# Designing a minibinder for a DUF2262 protein

How can a small protein hold on to an acidic surface where polar and greasy side chains lie side by side? Charged groups need partners to make up for the water they lose, while hydrophobic ones need a close fit. That is the problem posed by our target, a DUF2262 domain-containing protein from Myroides, or possibly one domain of it.

Target sequence: MTITVKDFEVADYDQDVLQMDLAHGEEEITIAIHNMDDNLEGLLADVNTIVSDLQAFDQRGKRLIVDELYDAYCEDGSITDEAFMQGLNLISLYFTGDTAVEFMYEGGDLFGGHFLTIEMANGQFDDGVCIDG

The starting binder has 89 residues: MKKKKNILFPYRRDGESSSLYRFILYEDGTAFVRASQRPIGEKNSIYDSVTVEVKISEEEFDRIVDEVIEMIRDGASFEEIKEYVERLR

A model of the two together, with the target as the first chain:
Amino acid sequence: MTITVKDFEVADYDQDVLQMDLAHGEEEITIAIHNMDDNLEGLLADVNTIVSDLQAFDQRGKRLIVDELYDAYCEDGSITDEAFMQGLNLISLYFTGDTAVEFMYEGGDLFGGHFLTIEMANGQFDDGVCIDG
Amino acid sequence: MKKKKNILFPYRRDGESSSLYRFILYEDGTAFVRASQRPIGEKNSIYDSVTVEVKISEEEFDRIVDEVIEMIRDGASFEEIKEYVERLR
């Protein structure tokens, strides 16, 4: 499936953001692009690159989160690292141009409702996880 | 429990901070409203946030979402929106 500008709407909260919902597993995720003049074609190309192999990118993202956080948050052995990983759900992709993509996850009860954000550039995740709220 | 509405505003602000707002309404009328913020460009960031759980109608949920949209469009600070969310309890 090829995503085009017609699949997006202007976000209610920011006129510079276009967003859409995309089915992923049994849930939906939000895809958002920061639409500045002269880069829409590039943003759509970035979206289609990630979405065409989304399950693989998602699994790589979850692995990074496990590698960074599992020992610190679950070292008491109450859950396995596999159960920790399966508790992560991708909720949002945010595209800002030049192959930059922000992946946002939630971990449900594991993280008390916090969001987890990791960043990708040129198809490679940066080290480190931002823990939100 | 089945979600009836699930709305995420992944707002990224120019300057020092990025703000995020989440609104979930379940079919039994349980709603979660969350506002959170982190400094931009810092790893292992210190976060400010509030999450409120309330039991409300869909019409009240929609009004809350619309109010936050209006506040964002009017240039409200994260602190102003956080205080609004806190008052929902």

All structures and outcomes here are computed predictions, plausible but unverified by experiment. Changes are always in the binder, and each mutant is made from and compared with the incumbent, the best design so far.

## 1. F9I/E42D

Phe9, in the binder's first strand, rests on target Tyr13, and loop residue Glu42 grazes target Cys130. Is this pair predicted to enhance affinity, reduce it or leave it alone?

It reduces predicted affinity, so the incumbent stays. The model cannot place the mutant reliably, leaving no contacts to explain the loss.

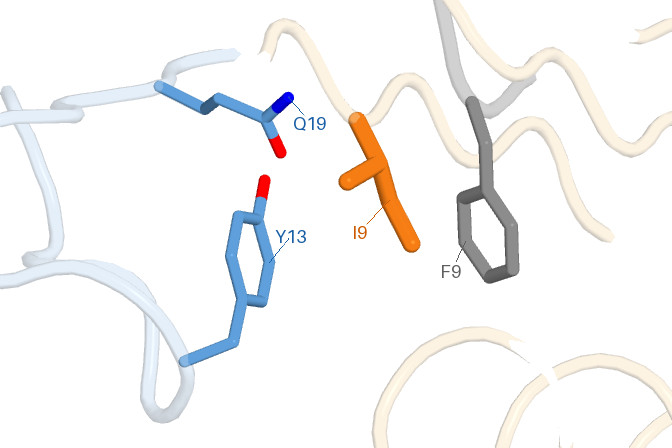
F9I near target Tyr13 and Gln19, with the old side chain gray, the new one orange and target residues blue. In every panel, a dashed line is a polar contact in that particular model; the text follows the consensus of the predictions, so the two can differ.

## 2. K3R/S36F

Lys3, in the binder's opening loop, brushes target Glu106. Ser36, in the third strand, hydrogen-bonds to target Asp132. How should this mutant bind compared with the incumbent?

It is predicted to bind about as well, and is set aside. Arg3 skims target Glu27 and Ile91, and Phe36 meets target Met104 and Asp132. Binder Arg12 loses its salt bridge to target Glu102, so gains and losses may cancel.

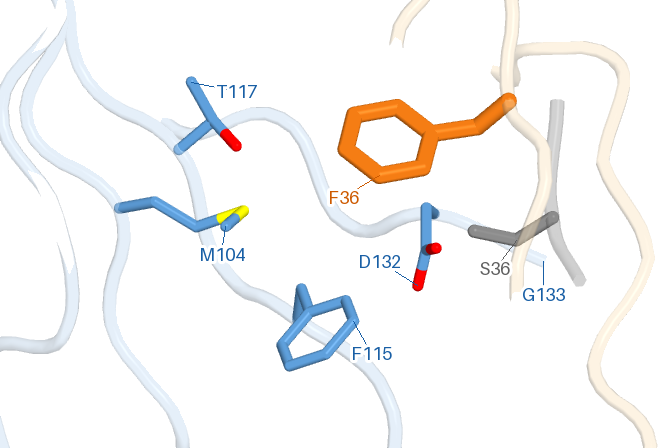
S36F beside target Met104, Phe115, Thr117, Asp132 and Gly133.

## 3. L8F/Y11F/Y47S

In the first strand, Leu8 only grazes the target and Tyr11 leans on target Tyr13. Tyr47, in the fourth, covers target Cys130 to Asp132. Would these changes strengthen the modelled grip?

Yes, predicted binding strengthens, making this the incumbent. Phe8 settles against target Thr30 and Ser92, while Phe11 makes little contact. Ser47 hydrogen-bonds to target Asp132, and binder Ser47 and Ser45 pair backbones with target Ile131 and Val129. Removing the bulky ring may let the strands join, though no change is tested alone.

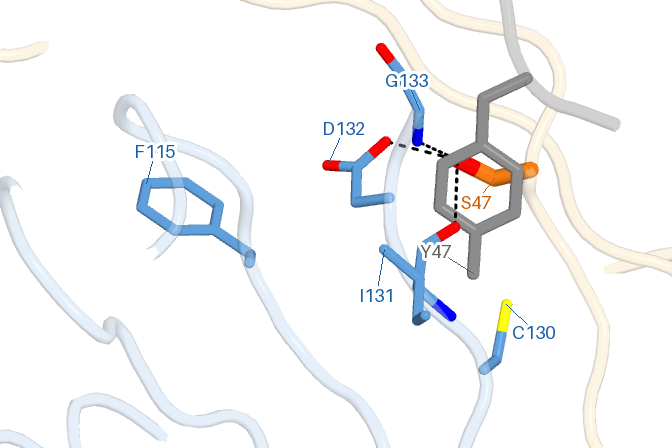
Y47S with target Phe115 and Cys130 through Gly133.

## 4. N6D/S36N/N44Q

First-strand Asn6 and third-strand Ser36 lightly touch target Thr30 and Asp132, respectively. Loop residue Asn44 hydrogen-bonds to target Glu68 and the Val129 backbone. Is the trio likely to be affinity-enhancing, reducing or neutral?

The prediction is roughly neutral, and the incumbent remains. Asp6 has no lasting partner and Gln44 loses the hydrogen bonds, but Asn36 lies against target Asp132. New contacts from binder Phe8 and Phe11 may compensate.

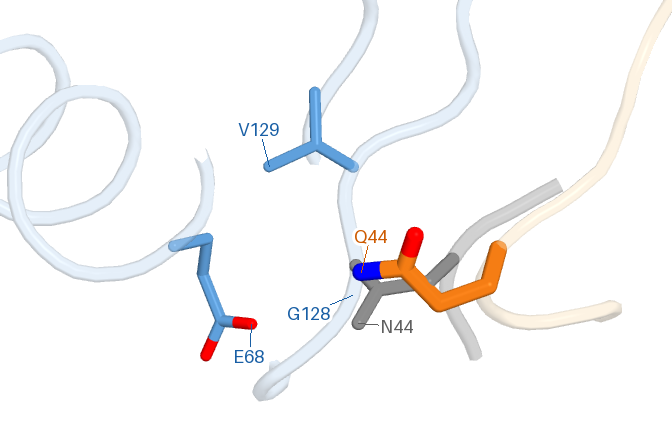
N44Q near target Glu68, Gly128 and Val129.

## 5. R38G/R73M

Third-strand Arg38 forms salt bridges with target Glu102 and Glu119. Arg73, on the first helix, hydrogen-bonds to the backbone of target Asp12. How does modelled binding compare?

It is predicted to be weaker, and both arginines stay. No dependable arrangement emerges. Stripping positive charge from a binder facing acids is a plausible cause, and glycine may also loosen the strand.

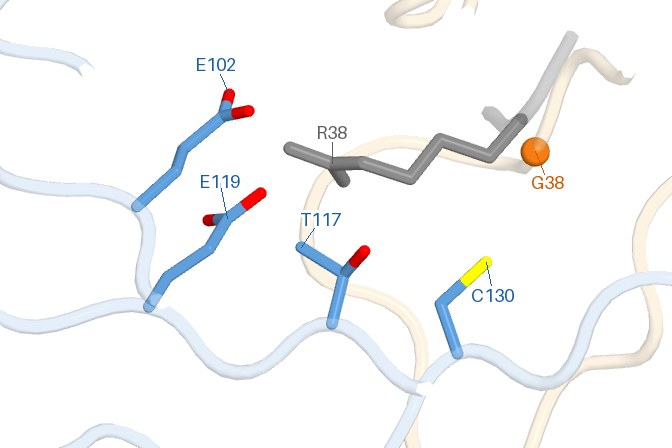
R38G among target Glu102, Thr117, Glu119 and Cys130.

## 6. S18A/N44F

Second-strand Ser18 just reaches target Glu102, and loop residue Asn44 bonds to target Glu68 and Val129. Would two nonpolar replacements tighten the computed hold?

No, the predicted hold weakens and the mutant is dropped. Its placement is too uncertain to show why. Losing the Asn44 bonds is probably not the whole story, since mutant 4 tolerated that.

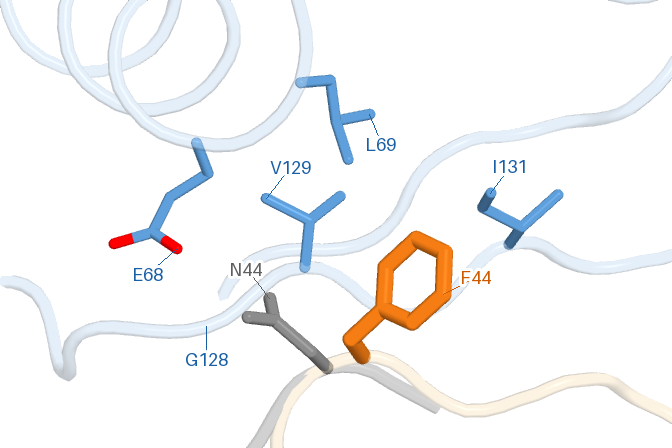
N44F with target Glu68, Leu69, Gly128, Val129 and Ile131.

## 7. K3R/L20Y

Loop residue Lys3 now forms a salt bridge with target Glu106, and second-strand Leu20 contacts target Met104. Which way does predicted affinity move, if at all?

It rises greatly in the model, and both changes are carried forward. Arg3 keeps the bridge. Tyr20 retains the Met104 contact and also hydrogen-bonds to target Asp132. A ring with a polar tip seems suited to a methionine flanked by acids, although Arg3 may contribute.

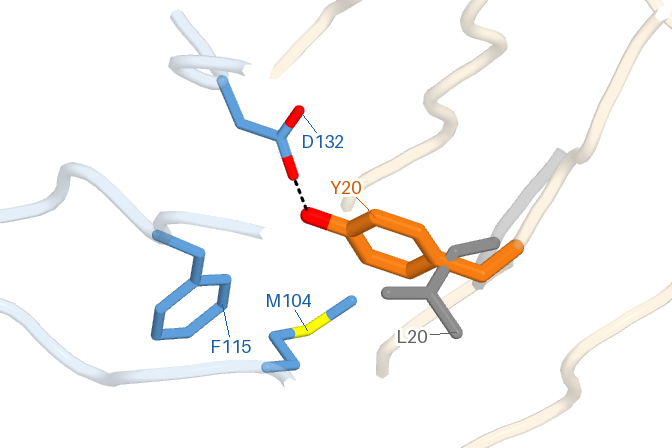
L20Y beside target Met104, Phe115 and Asp132.

## 8. F9V/S49H

First-strand Phe9 lies on target Tyr13, and fourth-strand Ser49 hydrogen-bonds to the backbone of Gly133, the target's last residue. How should this mutant compare with the incumbent?

It is predicted to bind far more weakly and is discarded. Both new residues keep those contacts, but binder Phe8, Pro10 and Phe11 lose hold of target Met104, Ala32 and Tyr13, respectively. Valine may support that strand poorly, or histidine may crowd the target's end.

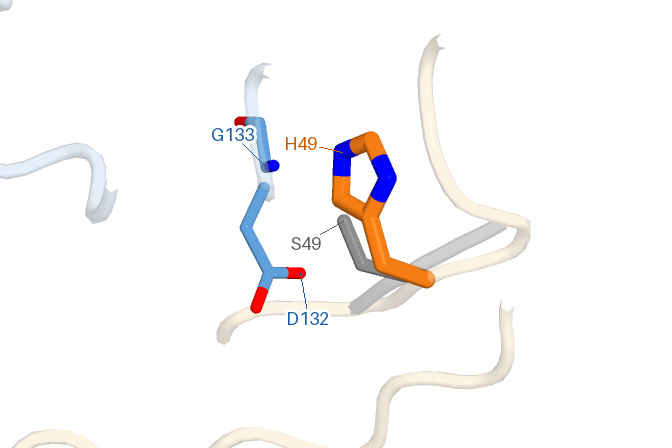
S49H next to target Asp132 and Gly133.

## 9. R38Q/I69L

Third-strand Arg38 bridges target Glu102 and Glu119 and lies along Thr117 and Cys130. Helix residue Ile69 touches target Asp12 and Tyr13. Would this pair improve the modelled grip?

No, predicted binding is much weaker, so the incumbent stands. Leu69 keeps the same partners, whereas Gln38 retains only target Cys130. With mutant 5, this suggests that position 38 needs arginine's reach and charge, though neither mutant isolates it.

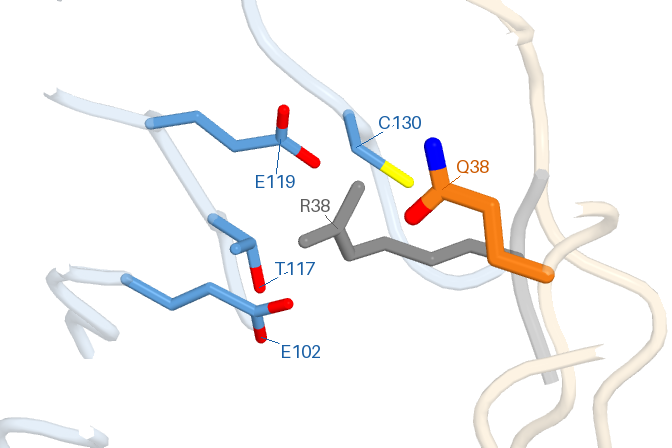
R38Q among target Glu102, Thr117, Glu119 and Cys130.

## 10. S36F

Third-strand Ser36 hydrogen-bonds to target Asp132. On its own, is phenylalanine expected to be affinity-enhancing, reducing or neutral?

It is strongly affinity-reducing in the model and is not kept. The ring reaches target Met104, Phe115, Asp132 and Gly133, but Asp132 loses its hydrogen bonds from both binder Ser36 and Tyr20. Mutant 2, which had Leu20, tolerated the ring, so the cost probably depends on its neighbours.

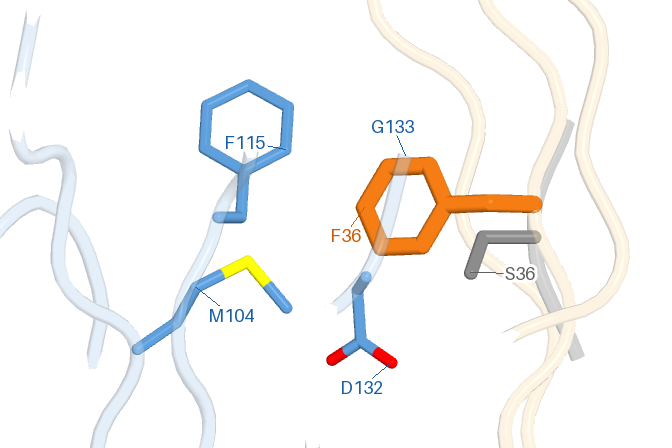
S36F with target Met104, Phe115, Asp132 and Gly133.

## 11. E42Q/S45N/I72N

Loop residue Glu42 has no regular partner, fourth-strand Ser45 pairs backbones with target Val129 and Ile131, and helix residue Ile72 rests on target Tyr13. How does the mutant fare?

It is predicted to bind far less tightly, and the incumbent holds. Gln42 stays free, Asn45 keeps the pairing, and Asn72 adds a hydrogen bond to the Tyr13 backbone. Binder Phe8 and Pro10 slip off target Thr30 and Ala32, but the contacts do not clearly explain so large a loss.

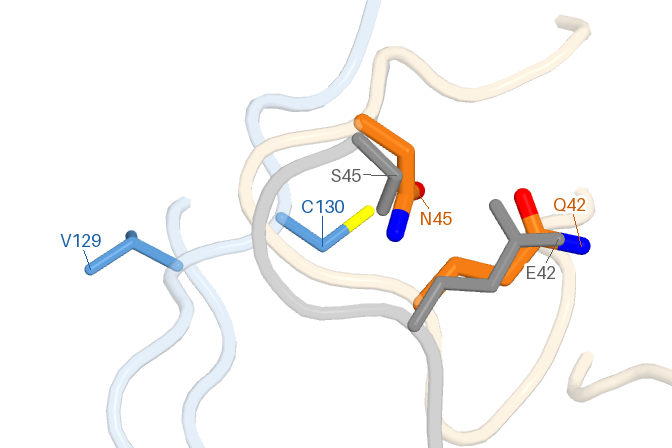
S45N and E42Q near target Val129 and Cys130.

## 12. F9I/R22N

First-strand Phe9 contacts target Tyr13, and second-strand Arg22 lies on target Phe115. Would smaller side chains strengthen the computed grip?

Yes, predicted binding improves, giving a new incumbent. Ile9 and Asn22 keep the same partners, while binder Arg3 gains contact with target Glu27 and hydrogen bonds to the backbones of Glu28 and Leu90. The benefit may come from the binder settling differently. F9I also appeared in the less successful mutant 1, so its own effect is unclear.

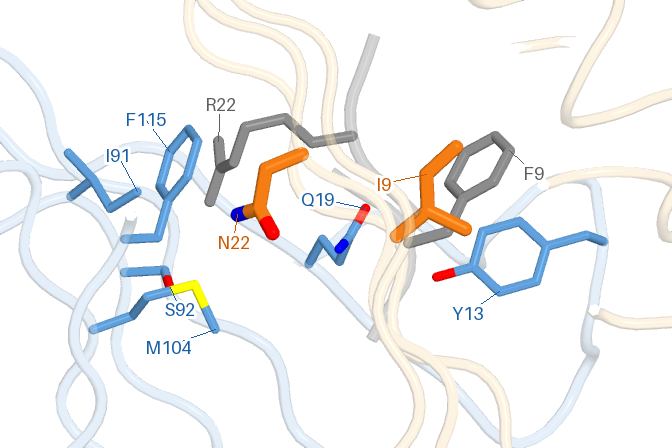
R22N and F9I with target Tyr13, Gln19, Ile91, Ser92, Met104 and Phe115.

## 13. R3E/N6E

Loop residue Arg3 now bridges target Glu27 and Glu106 besides bonding to the target's backbone. First-strand Asn6 hydrogen-bonds to the backbone of target Ile91. How would you classify the predicted effect of two glutamates?

They sharply reduce predicted affinity and are rejected. Neither finds a stable partner, the binder shifts, and its Phe8 leaves target Gln19, Thr30 and Ala32. Repulsion by the target's acids probably undoes this anchor.

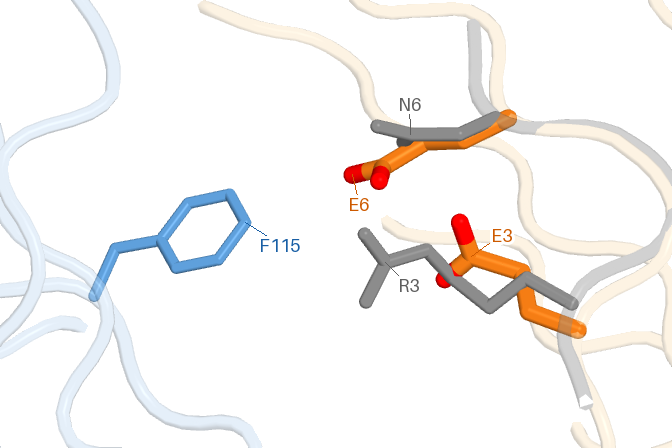
R3E and N6E, with the old binder laid onto the new pose and target Phe115 drawn.

## 14. S36F/S49G

Third-strand Ser36 hydrogen-bonds to target Asp132, and fourth-strand Ser49 touches that residue and bonds to the backbone of target Gly133. How does modelled binding compare with the incumbent's?

It is predicted to be tighter, and both changes are adopted. Phe36 covers target Met104, Phe115, Asp132 and Gly133, while Gly49 hardly meets the target. Glycine may give the ring room that it lacked in mutant 10. However, positions 9 and 22 have also changed since then, so that explanation is tentative.

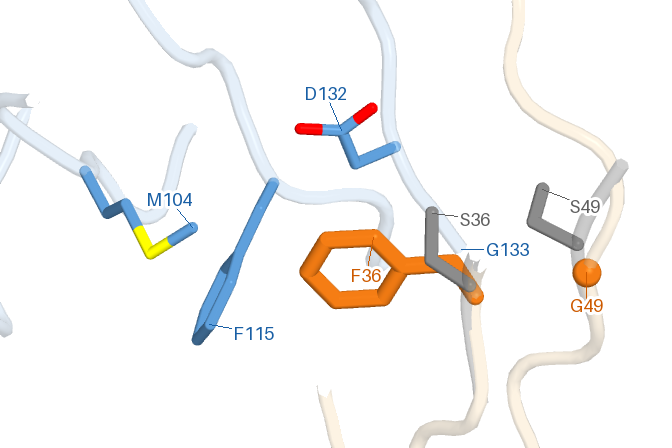
S36F and S49G beside target Met104, Phe115, Asp132 and Gly133.

## 15. Y26F/G49E

Second-strand Tyr26 hydrogen-bonds to target Glu106, and fourth-strand Gly49 skims target Gly133. Would this pair firm up the modelled hold?

No, it is predicted to loosen, and the incumbent stays. Phe26 lacks the bonding hydroxyl, Glu49 brings negative charge close to target Asp132, and binder Phe36 loses target Met104 and Phe115. The missing bond, repulsion and crowding could each contribute.

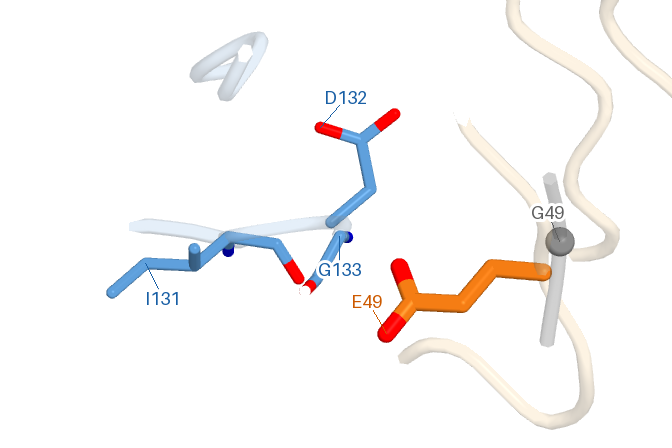
G49E near target Ile131, Asp132 and Gly133.

## 16. S47Q

Fourth-strand Ser47 pairs backbones with target Ile131 and hydrogen-bonds to target Asp132 and Gly133. Does glutamine raise, lower or preserve predicted affinity?

It lowers affinity in the model, so serine remains. Gln47 still touches Asp132, but the hydrogen bonds vanish. The original tyrosine lacked them too, suggesting that only a short side chain lets these strands draw together.

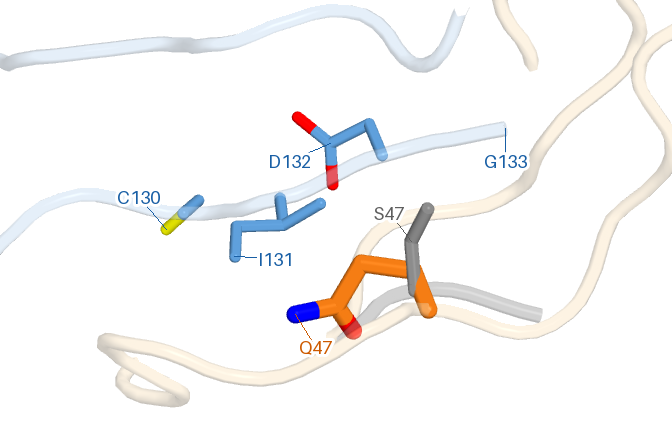
S47Q along target Cys130 through Gly133.

## 17. F36L/S45K

Third-strand Phe36 spans target Met104, Phe115, Asp132 and Gly133, and fourth-strand Ser45 pairs backbones with target Ile131. How should this mutant bind relative to the incumbent?

It is predicted to bind more weakly and is left behind. Leu36 reaches only Asp132, and Lys45 loses the pairing, just brushing target Cys130. Either loss could be responsible, and extra positive charge evidently is not enough to compensate.

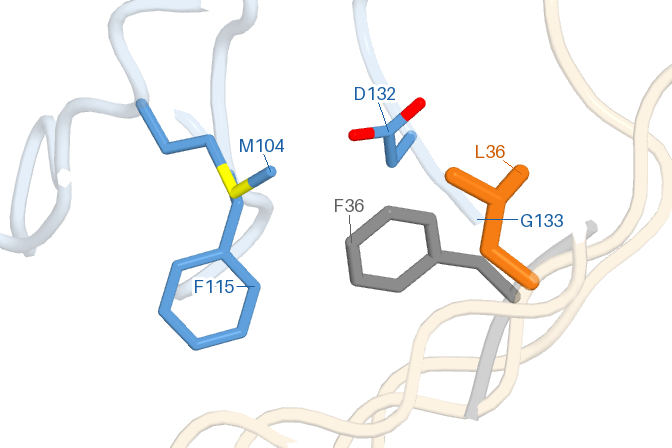
F36L with target Met104, Phe115, Asp132 and Gly133.

## 18. R34A

Third-strand Arg34 lies on target Phe115 and hydrogen-bonds to the backbone of target Gly113. Would alanine strengthen the computed grip?

Yes, predicted binding strengthens, and the change is kept. Ala34 still touches Phe115, while binder Ile24 and Phe32 gain contact with target Glu106 and Gly108. Arginine had no salt bridge here, and removing its bulk may let the neighbours settle closer.

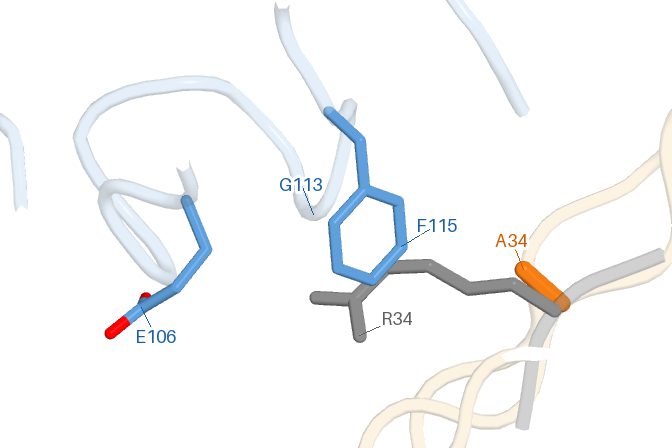
R34A near target Glu106, Gly113 and Phe115.

## The resulting design

Mutant 18 is the best overall. It carries K3R/L8F/F9I/Y11F/L20Y/R22N/R34A/S36F/Y47S/S49G, has a confidently modelled interface, and is predicted to bind far better than the starting design.

Final sequence: MKRKKNIFIPFRRDGESSSYYNFILYEDGTAFVAAFQRPIGEKNSISDGVTVEVKISEEEFDRIVDEVIEMIRDGASFEEIKEYVERLR

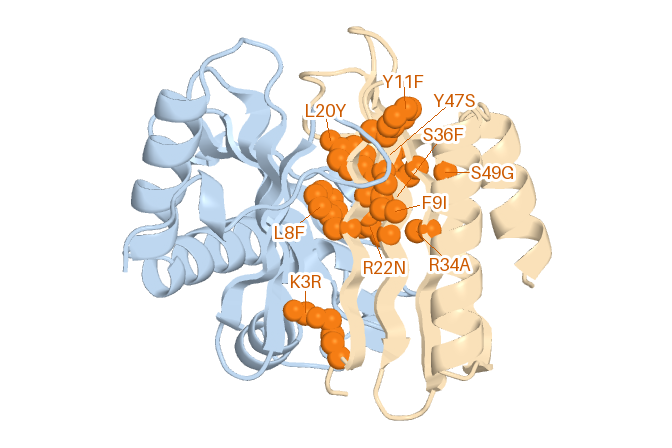
The final complex, with the target pale blue, the binder pale orange and side chains that differ from the start as orange spheres.

## What this target wants

The predictions favor aromatic rings over the target's exposed sheet. Binder Phe8 covers target Thr30, Ala32, Ser92 and Tyr94, while binder Tyr20 sits on target Met104 and finally bonds to Glu102. Binder Phe36 suits target Met104 and Phe115, but helps only in the setting that includes Gly49. Hydrophobic residues at binder positions 9 and 72 accompany the best designs, resting on target Tyr13.

They also favor arginine where it meets acids directly: binder Arg3 at target Glu27 and Glu106, and binder Arg38 at target Glu102 and, in the final model, Asp132. Small residues are preferred where the chains come close, with Ser45 and Ser47 pairing along the target's last strand, glycine at 49 and alanine at 34.

The predictions argue against acids at binder positions 3 and 49, long side chains at 47, and removing the charge at 38. Only the changes at 34, 36 and 47 were ever tested alone, so the other preferences are less certain.